Target, a peptidase inhibitor family I36 protein from Streptomyces zaomyceticus: MPWPPLAALAALTAAGLGLSTFLNGPDEPPASTAAGYERCAPRFVCFFSGSGGRGEMCAWEHDDAVWSEGDRACDWARKAAPRSVFDNGGADPKGFVHVAHFAANDFEDALGCVPRGARRDLALARPITSHIWATDC

Starting antibody Fv, numbered sequentially along each chain: VH: QVQLVQSGAEVAKPGTSVKLSCKASGYDLTLLLMQWVKQRPGQGLEWIGTIDPVLGKTGYAQKFQGKATLTADKSSKTVYMHLSSLASEDSAVYYCARDTRRFGPEESYWGQGTSVTVSS VL: DIVMTQSHLSMSTSLGDPVSITCKASQDVDTAVAWYQQKPGQSPRRLIYSASNRDIGVPDRFTGSGAGTDFTFTISSVQAEDLAVYYCQQEYGQSYTFGGGTKLEIK

Co-folded model of the target and the binder:
């Protein structure tokens, strides 16, 4: 299955408009222009400002030591703790399929680890400023 | 720019040990997956082992189990390799290299190499 | 440990000619193969990752292909600066073994 990096990212994020139909929960109505976890493209980990994959999204294919900086800065995360996460990274021949996340830059102050394929609400509203792909949780 | 800077050449007697260092220098280079590689004069590259300083995990090629020990100091952005029970076959250039955790266009960095000579 | 075998220790070619170097893994390594160039007196430089992707700044004449156990690295039109030893490296499952190397010589 060919996966073009730029086109796939843009297409999947744009397909998220009106996305309340992608969530099978009885939860609160969508609070943003985006719906559930399907906005998270294959090969990416995605963090969301709302529960159940709702709200604003930031997505990464690789590690990020400083979420607030660089071409892939996650601007909303400076002001709001992520409320949910989807590890849609899939297979990796090196085994880096899980995501560890941290309260401080440069992978300091470990907060949690998202197993491959997991979709999770983040119960504690804690700021996240870095994440890294890992072989174990 | 970004560099991996290795410690200087070592000359050691058989049966002793050495500790080599590899320091990440430059903007935005975070200690990530680091590998160590051996190259004897006129010979090919041999993978020694890998260290993940963030998660504290190491792995070694079977040939180097018990010979090499990898450690890291995250605060100084330095990884170390300790070679024990040195013998003439340990005379080589040793490289450190930073690798990506997932495949991608992220840059691969190699140190300049450290020469170890075991004199009998 | 996964063994990587490069079939030729050395190869001679003429400027402008194509050359291909092969590497065989002792087990299925998916696409977890990189290709390195090492010029005399220098550290290795990665050219290809994930079997077929060029690193940033690597000229188009360098290509890679393969999956599973059989991998090929090709220089489509050899230049004088390509005089080097070329290594494959598998990166499957936190094991990072190298092939024996293939020295490219220019006639």
């Amino acid at each position: 299955m060919p996966w073009p990096p730029l086109a796939a990212l843009a297409a999947l994020t744009a397909a998220g408009l009106g996305l309340s139909t992608f969530l099978n929960g009885p939860d609160e109505p969508p609070a943003s222009t985006a719906a559930g976890y399907e906005r998270c493209a294959p090969r990416f980990v995605c963090f969301f400002s709302g529960s159940g994959g709702r709200g604003e999204m930031c997505a990464w294919e690789h590690d990020d030591a400083v979420w607030s900086e660089g071409d892939r800065a996650c601007d909303w995360a400076r002001k709001a703790a992520p409320r949910s996460v989807f590890d849609n990274g899939g297979a990796d021949p090196k085994g880096f399929v899980h995501v560890a996340h941290f309260a401080a830059n440069d992978f300091e102050d470990a907060l949690g680890c998202v197993p491959r394929g997991a979709r999770r609400d983040l119960a504690l509203a804690r700021p996240i400023t870095s994440h890294i792909w890992a072989t174990d949780c | 720019q970004v560099q991996l800077v290795q410690s200087g050449a070592e000359v050691a007697k058989p049966g002793t040990s050495v500790k080599l260092s590899c320091k990440a220098s430059g903007y935005d280079l975070t200690l990530l997956l680091m590998q160590w590689v051996k190259q004897r004069p006129g010979q090919g590259l041999e993978w020694i082992g890998t260290i993940d300083p963030v998660l504290g995990k190491t792995g070694y090629a079977q040939k180097f189990q018990g010979k090499a020990t990898l450690t890291a100091d995250k605060s100084s952005k330095t990884v170390y390799m300790h070679l024990s029970s040195l013998a003439s076959e340990d005379s080589a250039v040793y490289y450190c290299a930073r690798d990506t955790r997932r495949f991608g266009p992220e840059e691969s960095y190699w140190g300049q190499g450290t020469s170890v000579t075991v004199s009998s | 440990d996964i063994v990587m075998t490069q079939s030729h220790l050395s190869m001679s070619t003429s400027l402008g000619d194509p050359v291909s170097i092969t590497c065989k893994a002792s087990q299925d390594v998916d696409t977890a193969v990189a290709w390195y160039q090492q010029k005399p007196g220098q550290s290795p430089r990665r050219l290809i990752y994930s079997a077929s992707n060029r690193d940033i700044g690597v000229p188009d004449r360098f290509t890679g292909s393969g999956a599973g156990t059989d991998f090929t690295f090709t220089i489509s039109s050899v230049q004088a600066e390509d005089l080097a030893v070329y290594y494959c490296q598998q990166e499957y499952g936190q094991s990072y073994t190298f092939g024996g190397g293939t020295k490219l010589e220019i006639k």

The site spans strands and loops. The heavy CDRs meet a hydrophobic surface including target F96, F107, I132, W133 and A134, flanked by acidic residues, while CDR-H3 and the light chain surround target P93 and K94. All structures and binding outcomes here are in silico predictions, not measurements. Each step is compared with the parent sequence, the best design so far.

## Step 1

What follows from heavy L32Y in CDR-H1 and T100S in CDR-H3? L32 rests against target F107, and T100 hydrogen-bonds to target K94 through its backbone.

Result: The pair is predicted to be neutral and is not kept. Y32 finds no stable contact, while S100 adds a hydrogen bond to K94. Losses and gains may cancel.

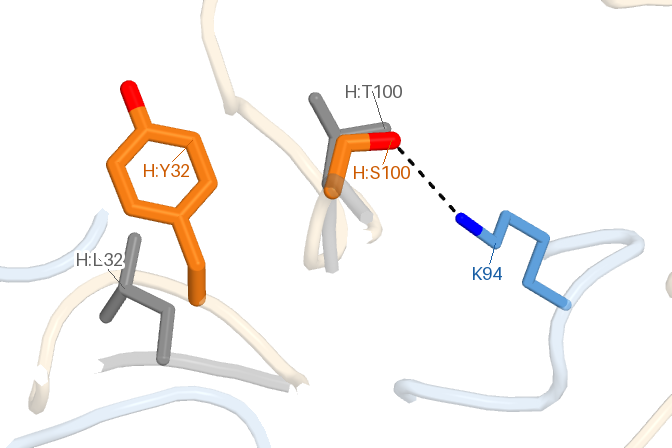
Heavy T100S and L32Y are shown with target K94, with old side chains gray, new ones orange and target residues blue. In every panel, a dashed line is a polar contact in that particular model; only those that persist from model to model count as bonds in the text.

## Step 2

How do heavy K57A, R101P and F103I fare with light D30S? K57 in CDR-H2 forms a salt bridge with target D136. R101 in CDR-H3 pairs with target D63 and lies against F96, I132 and W133. Heavy F103 touches target P93 and K94, and D30 in CDR-L1 touches P93.

Result: Predicted affinity decreases sharply, and no reliable pose emerges. Removing two salt bridges and placing proline in a central loop could both contribute.

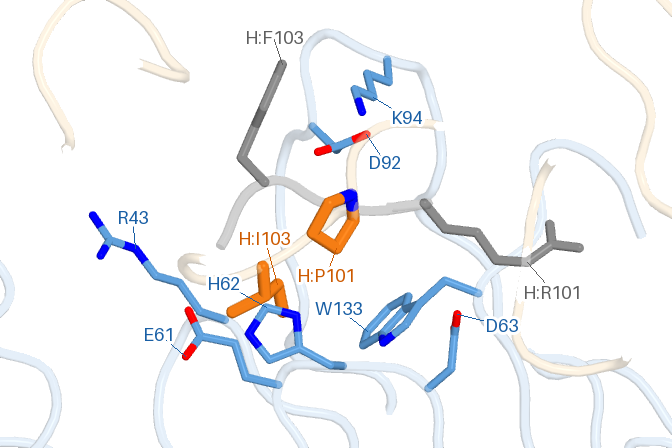
Heavy R101P and F103I are overlaid on the parent pose near target D63, K94 and W133.

## Step 3

What about heavy L33R, V54I, R101Q and R102K? L33 in CDR-H1 touches target F96, and V54 in CDR-H2 touches F107 and I132. R101 bridges to target D63. R102 lies against target G89, D92, F96 and W133, hydrogen-bonding to the G89 and F96 backbones.

Result: Predicted affinity is essentially unchanged, so the parent stays. R33 still touches F96, I54 meets target F102 and F107, and Q101 hydrogen-bonds to D63 and K94. K102 preserves most of arginine's packing, suggesting that another long, positive side chain can serve.

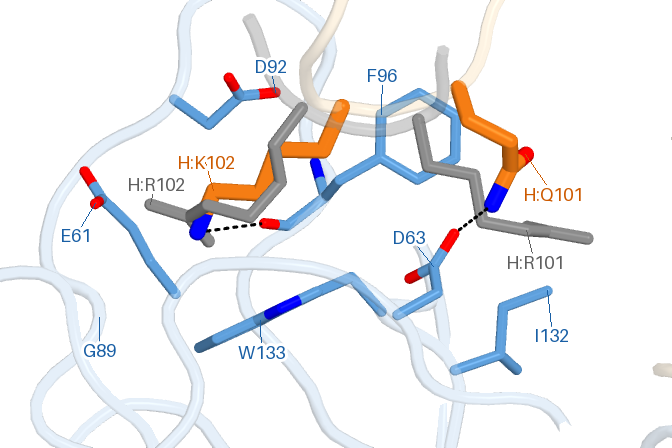
Heavy R102K and R101Q are shown with target D63, D92, F96 and W133.

## Step 4

What happens with heavy G104D in CDR-H3 and light Y96H in CDR-L3? G104 only grazes target H62, and Y96 grazes target K94.

Result: The modelled interface improves, and both edits enter the parent sequence. D104 forms a salt bridge with K94, H96 has no stable contact, and heavy F103 now meets H62. The new charge pair is the likeliest cause, although neither edit is tested alone.

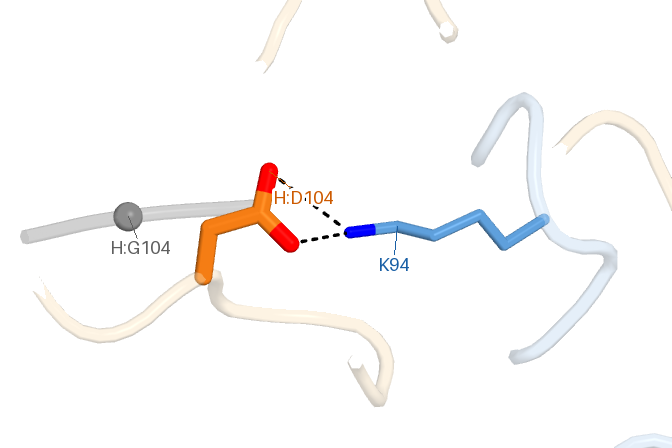
Heavy G104D is shown with target K94.

## Step 5

What do heavy K57G and R102L do? K57 pairs with target D136. R102 lies along target F96 and W133 and bonds to nearby backbone, though it sits close to the like-charged target R43.

Result: They are predicted to impair binding severely. G57 loses contact, and L102 shifts toward target D92, P93 and K94. Leucine cannot supply arginine's side-chain hydrogen bonds, which may matter alongside the lost salt bridge.

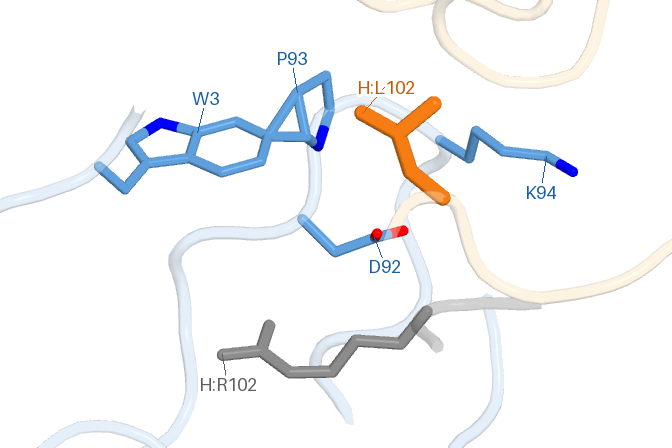
Heavy R102L is shown with target D92, P93 and K94.

## Step 6

How do heavy L31F, R101K and F103L combine with light Y92M? L31 in CDR-H1 has no stable contact. R101 touches target K94, F96, I132 and W133, F103 lies against target E61 and H62, and Y92 in CDR-L3 touches target P93.

Result: The modelled interface deteriorates. F31 remains unengaged and M92 keeps P93. K101 gains a salt bridge with target D63 but loses I132, while L103 merely brushes target D92. Reduced CDR-H3 packing may outweigh the new bridge.

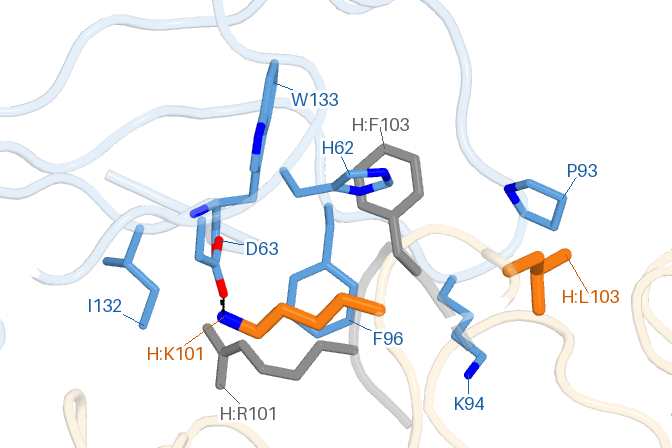
Heavy R101K and F103L are shown with target H62, D63, F96 and W133.

## Step 7

What comes of heavy V54L and light D30L? V54 rests on target F107, and D30 on target P93.

Result: The pair is predicted to be strongly deleterious. Both leucines keep those contacts, and L54 adds target I132. A salt bridge between heavy framework K74 and target E108 disappears, but the contacts do not readily explain so large a drop.

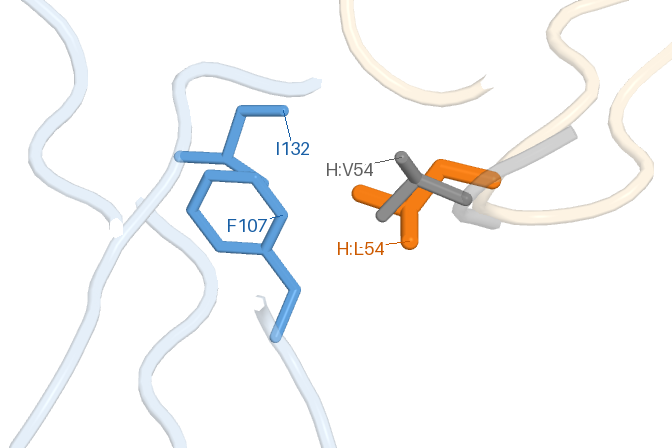
Heavy V54L is shown with target F107 and I132.

## Step 8

What if heavy V54S, L55T and R101D accompany light Y92R? In CDR-H2, V54 and L55 touch target F107 and A134, respectively. R101 lies against target F96 and I132, and Y92 against P93.

Result: Predicted affinity decreases steeply, leaving no dependable pose. Small polar residues probably suit the hydrophobic surface poorly, and D101 could repel target D63.

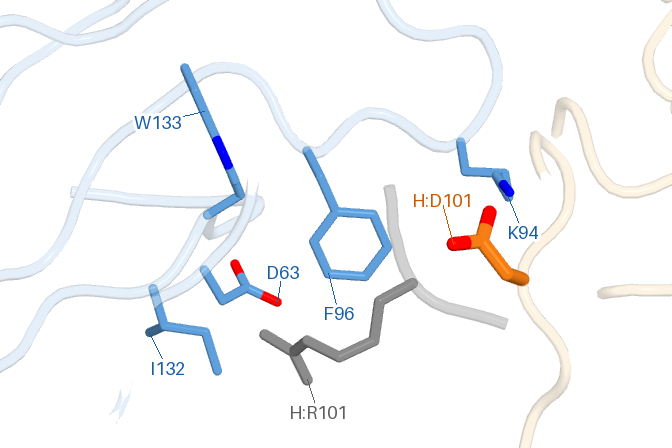
Heavy R101D is overlaid on the parent pose near target D63, F96, I132 and W133.

## Step 9

What does light G93K do alone? This CDR-L3 glycine makes a backbone-to-backbone hydrogen bond with target P93.

Result: It is predicted to be neutral and is set aside. K93 bonds to the target K94 backbone instead, an interaction needing no particular side chain. Heavy K57 loses its bridge to target D136 without evident net cost.

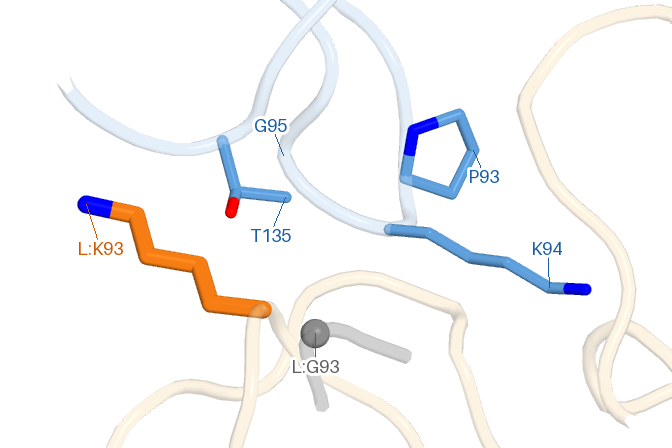
Light G93K is shown with target P93, K94 and T135.

## Step 10

How do heavy R102V and light E91D fare? R102 stretches across target G89, D92, F96 and W133, while E91 in CDR-L3 lies against target K94.

Result: The modelled interface deteriorates badly, with no trustworthy pose. Both side chains become shorter and may fall short of their partners, and valine also gives up charge and side-chain hydrogen bonding.

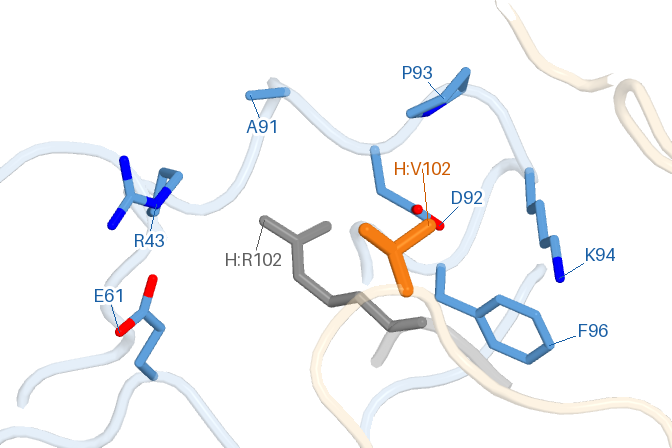
Heavy R102V is shown with target D92, K94 and F96.

## Step 11

What about heavy L55Q, R101G and R102L with light Q94L? L55 touches target A134, and both arginines lie against target F96. Q94 in CDR-L3 bonds to the target K94 backbone and touches T135.

Result: The set is predicted to impair binding greatly, and no pose is convincing. Losing both arginines plausibly strips the center of the interface, though the other edits may share responsibility.

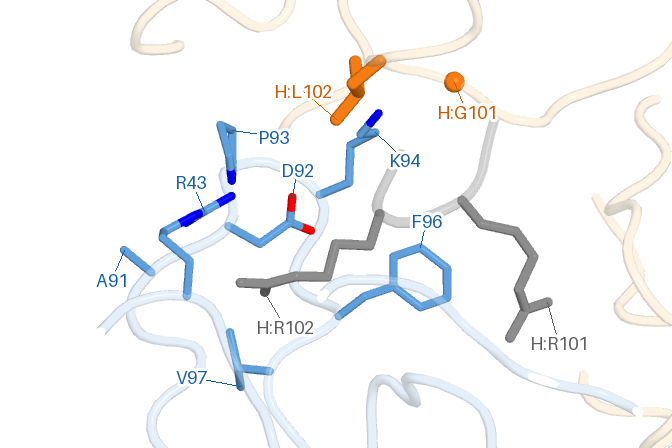
Heavy R102L and R101G are overlaid on the parent pose near target D92, K94 and F96.

## Step 12

What follows from heavy F103P? The phenylalanine lies against target E61 and H62.

Result: Predicted affinity holds about level, and the parent remains. P103 makes a backbone hydrogen bond to H62, while heavy D99 and T100 engage target K94. The ring appears dispensable, perhaps because the loop readjusts.

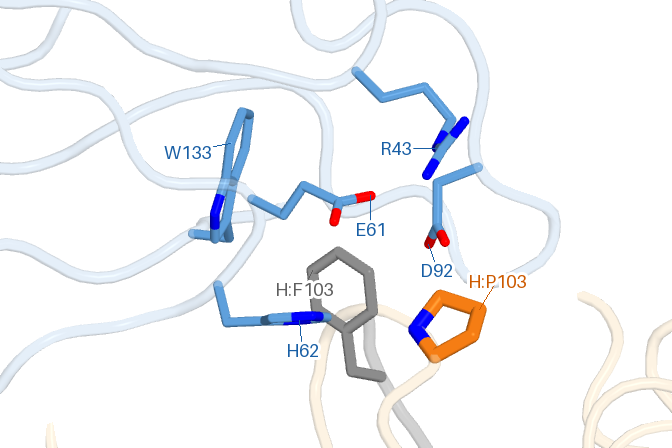
Heavy F103P is shown with target E61 and H62.

## Step 13

What does heavy L55F do? This CDR-H2 leucine touches only A134 on the target.

Result: It is predicted to improve binding and joins the parent sequence. F55 reaches target A100, F102 and I132 as well as A134. The broad aromatic ring probably covers these hydrophobic strand residues more fully than leucine can.

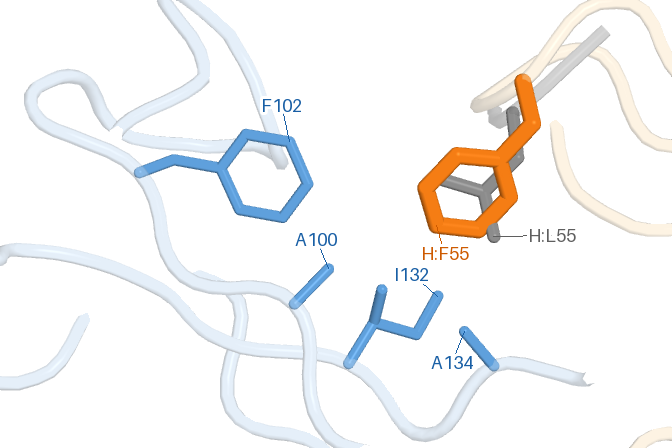
Heavy L55F is shown with target A100, F102, I132 and A134.

## Step 14

What happens with heavy L31Q in CDR-H1 and P105E in CDR-H3? Neither original residue has a stable target contact.

Result: The edits are predicted to be neutral and are not retained. Q31 skims target A65 and F107, and E105 skims target H62. Both positions seem too peripheral to add much.

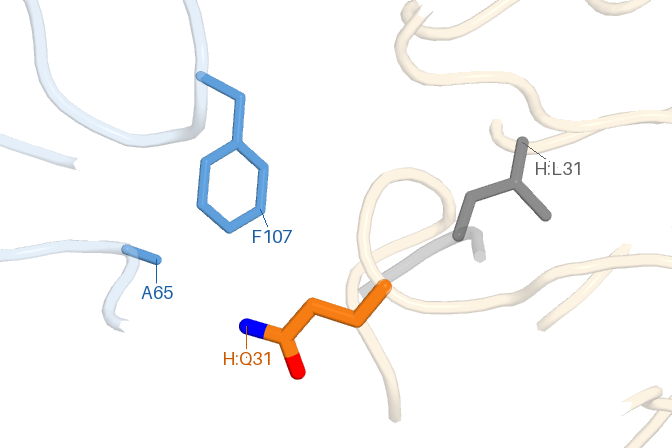
Heavy L31Q is shown with target A65 and F107.

## Step 15

How do heavy L31Q, T100G and R102K combine with light G93K? L31 is unengaged, and T100 touches target K94. R102 lies against target D92, F96 and W133, close to R43. Light G93 bonds to the target P93 backbone.

Result: Predicted affinity increases, and all four edits are kept. Q31 remains unengaged, G100 hardly touches K94, and K93 keeps the backbone bond. K102 retains those three packing partners, losing its hydrogen bonds but also its closeness to R43. Less repulsion or a more flexible loop might help, but no single edit can be credited.

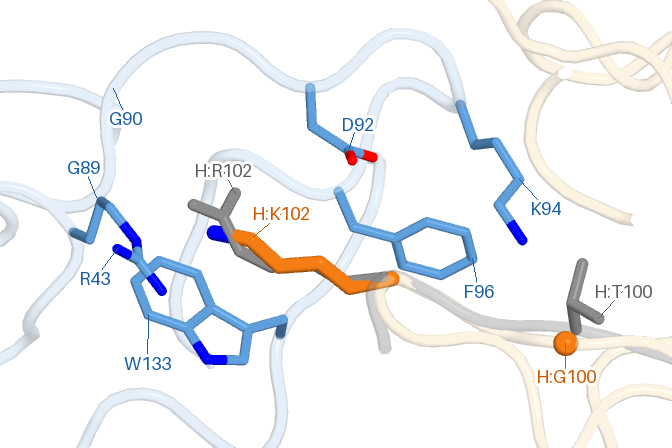
Heavy R102K and T100G are shown with target R43, D92, K94, F96 and W133.

## What does this target want from a binder?

The best design comes from step 15 and is predicted to bind far better than the start, with a confidently modelled interface. It carries heavy L31Q, L55F, T100G, R102K and G104D, plus light G93K and Y96H.

Final sequence: VH: QVQLVQSGAEVAKPGTSVKLSCKASGYDLTQLLMQWVKQRPGQGLEWIGTIDPVFGKTGYAQKFQGKATLTADKSSKTVYMHLSSLASEDSAVYYCARDGRKFDPEESYWGQGTSVTVSS VL: DIVMTQSHLSMSTSLGDPVSITCKASQDVDTAVAWYQQKPGQSPRRLIYSASNRDIGVPDRFTGSGAGTDFTFTISSVQAEDLAVYYCQQEYKQSHTFGGGTKLEIK

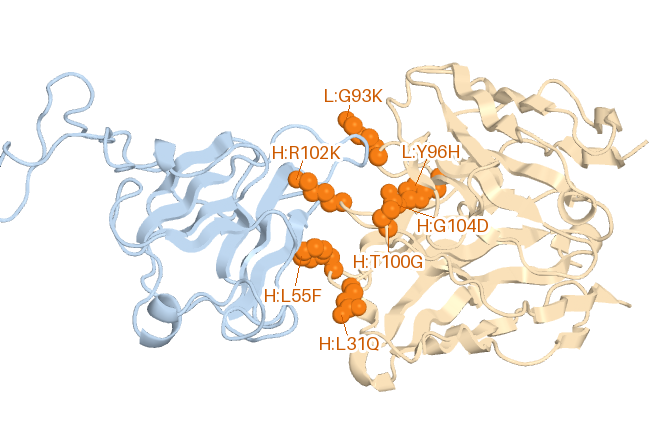
The final complex shows the target in pale blue, the binder in pale orange and the changed side chains as orange spheres.

The predictions favor an aromatic ring at heavy 55 over target A100, F102, I132 and A134, the only gain traced to a single edit. Beside it, valine at heavy 54 covers target F107, with isoleucine tolerated in one combination.

In CDR-H3, they favor long side chains at heavy 101 and 102 against target F96, I132 and W133: arginine at 101, although glutamine is tolerated in combination, and lysine or arginine at 102. Acidic heavy D104 and light E91 complement target K94, while light D30 and Y92 flank target P93. Heavy K57 and K74 pair with target D136 and E108. Heavy 103 and light 93 appear more permissive.

The predictions argue against aliphatic residues at heavy 102, and against proline, glycine or aspartate at heavy 101. They also disfavor polar replacements at heavy 54 and 55, trimming heavy K57 or light E91, and replacing light D30. Each of these warnings comes from combined edits, so the individual costs remain uncertain.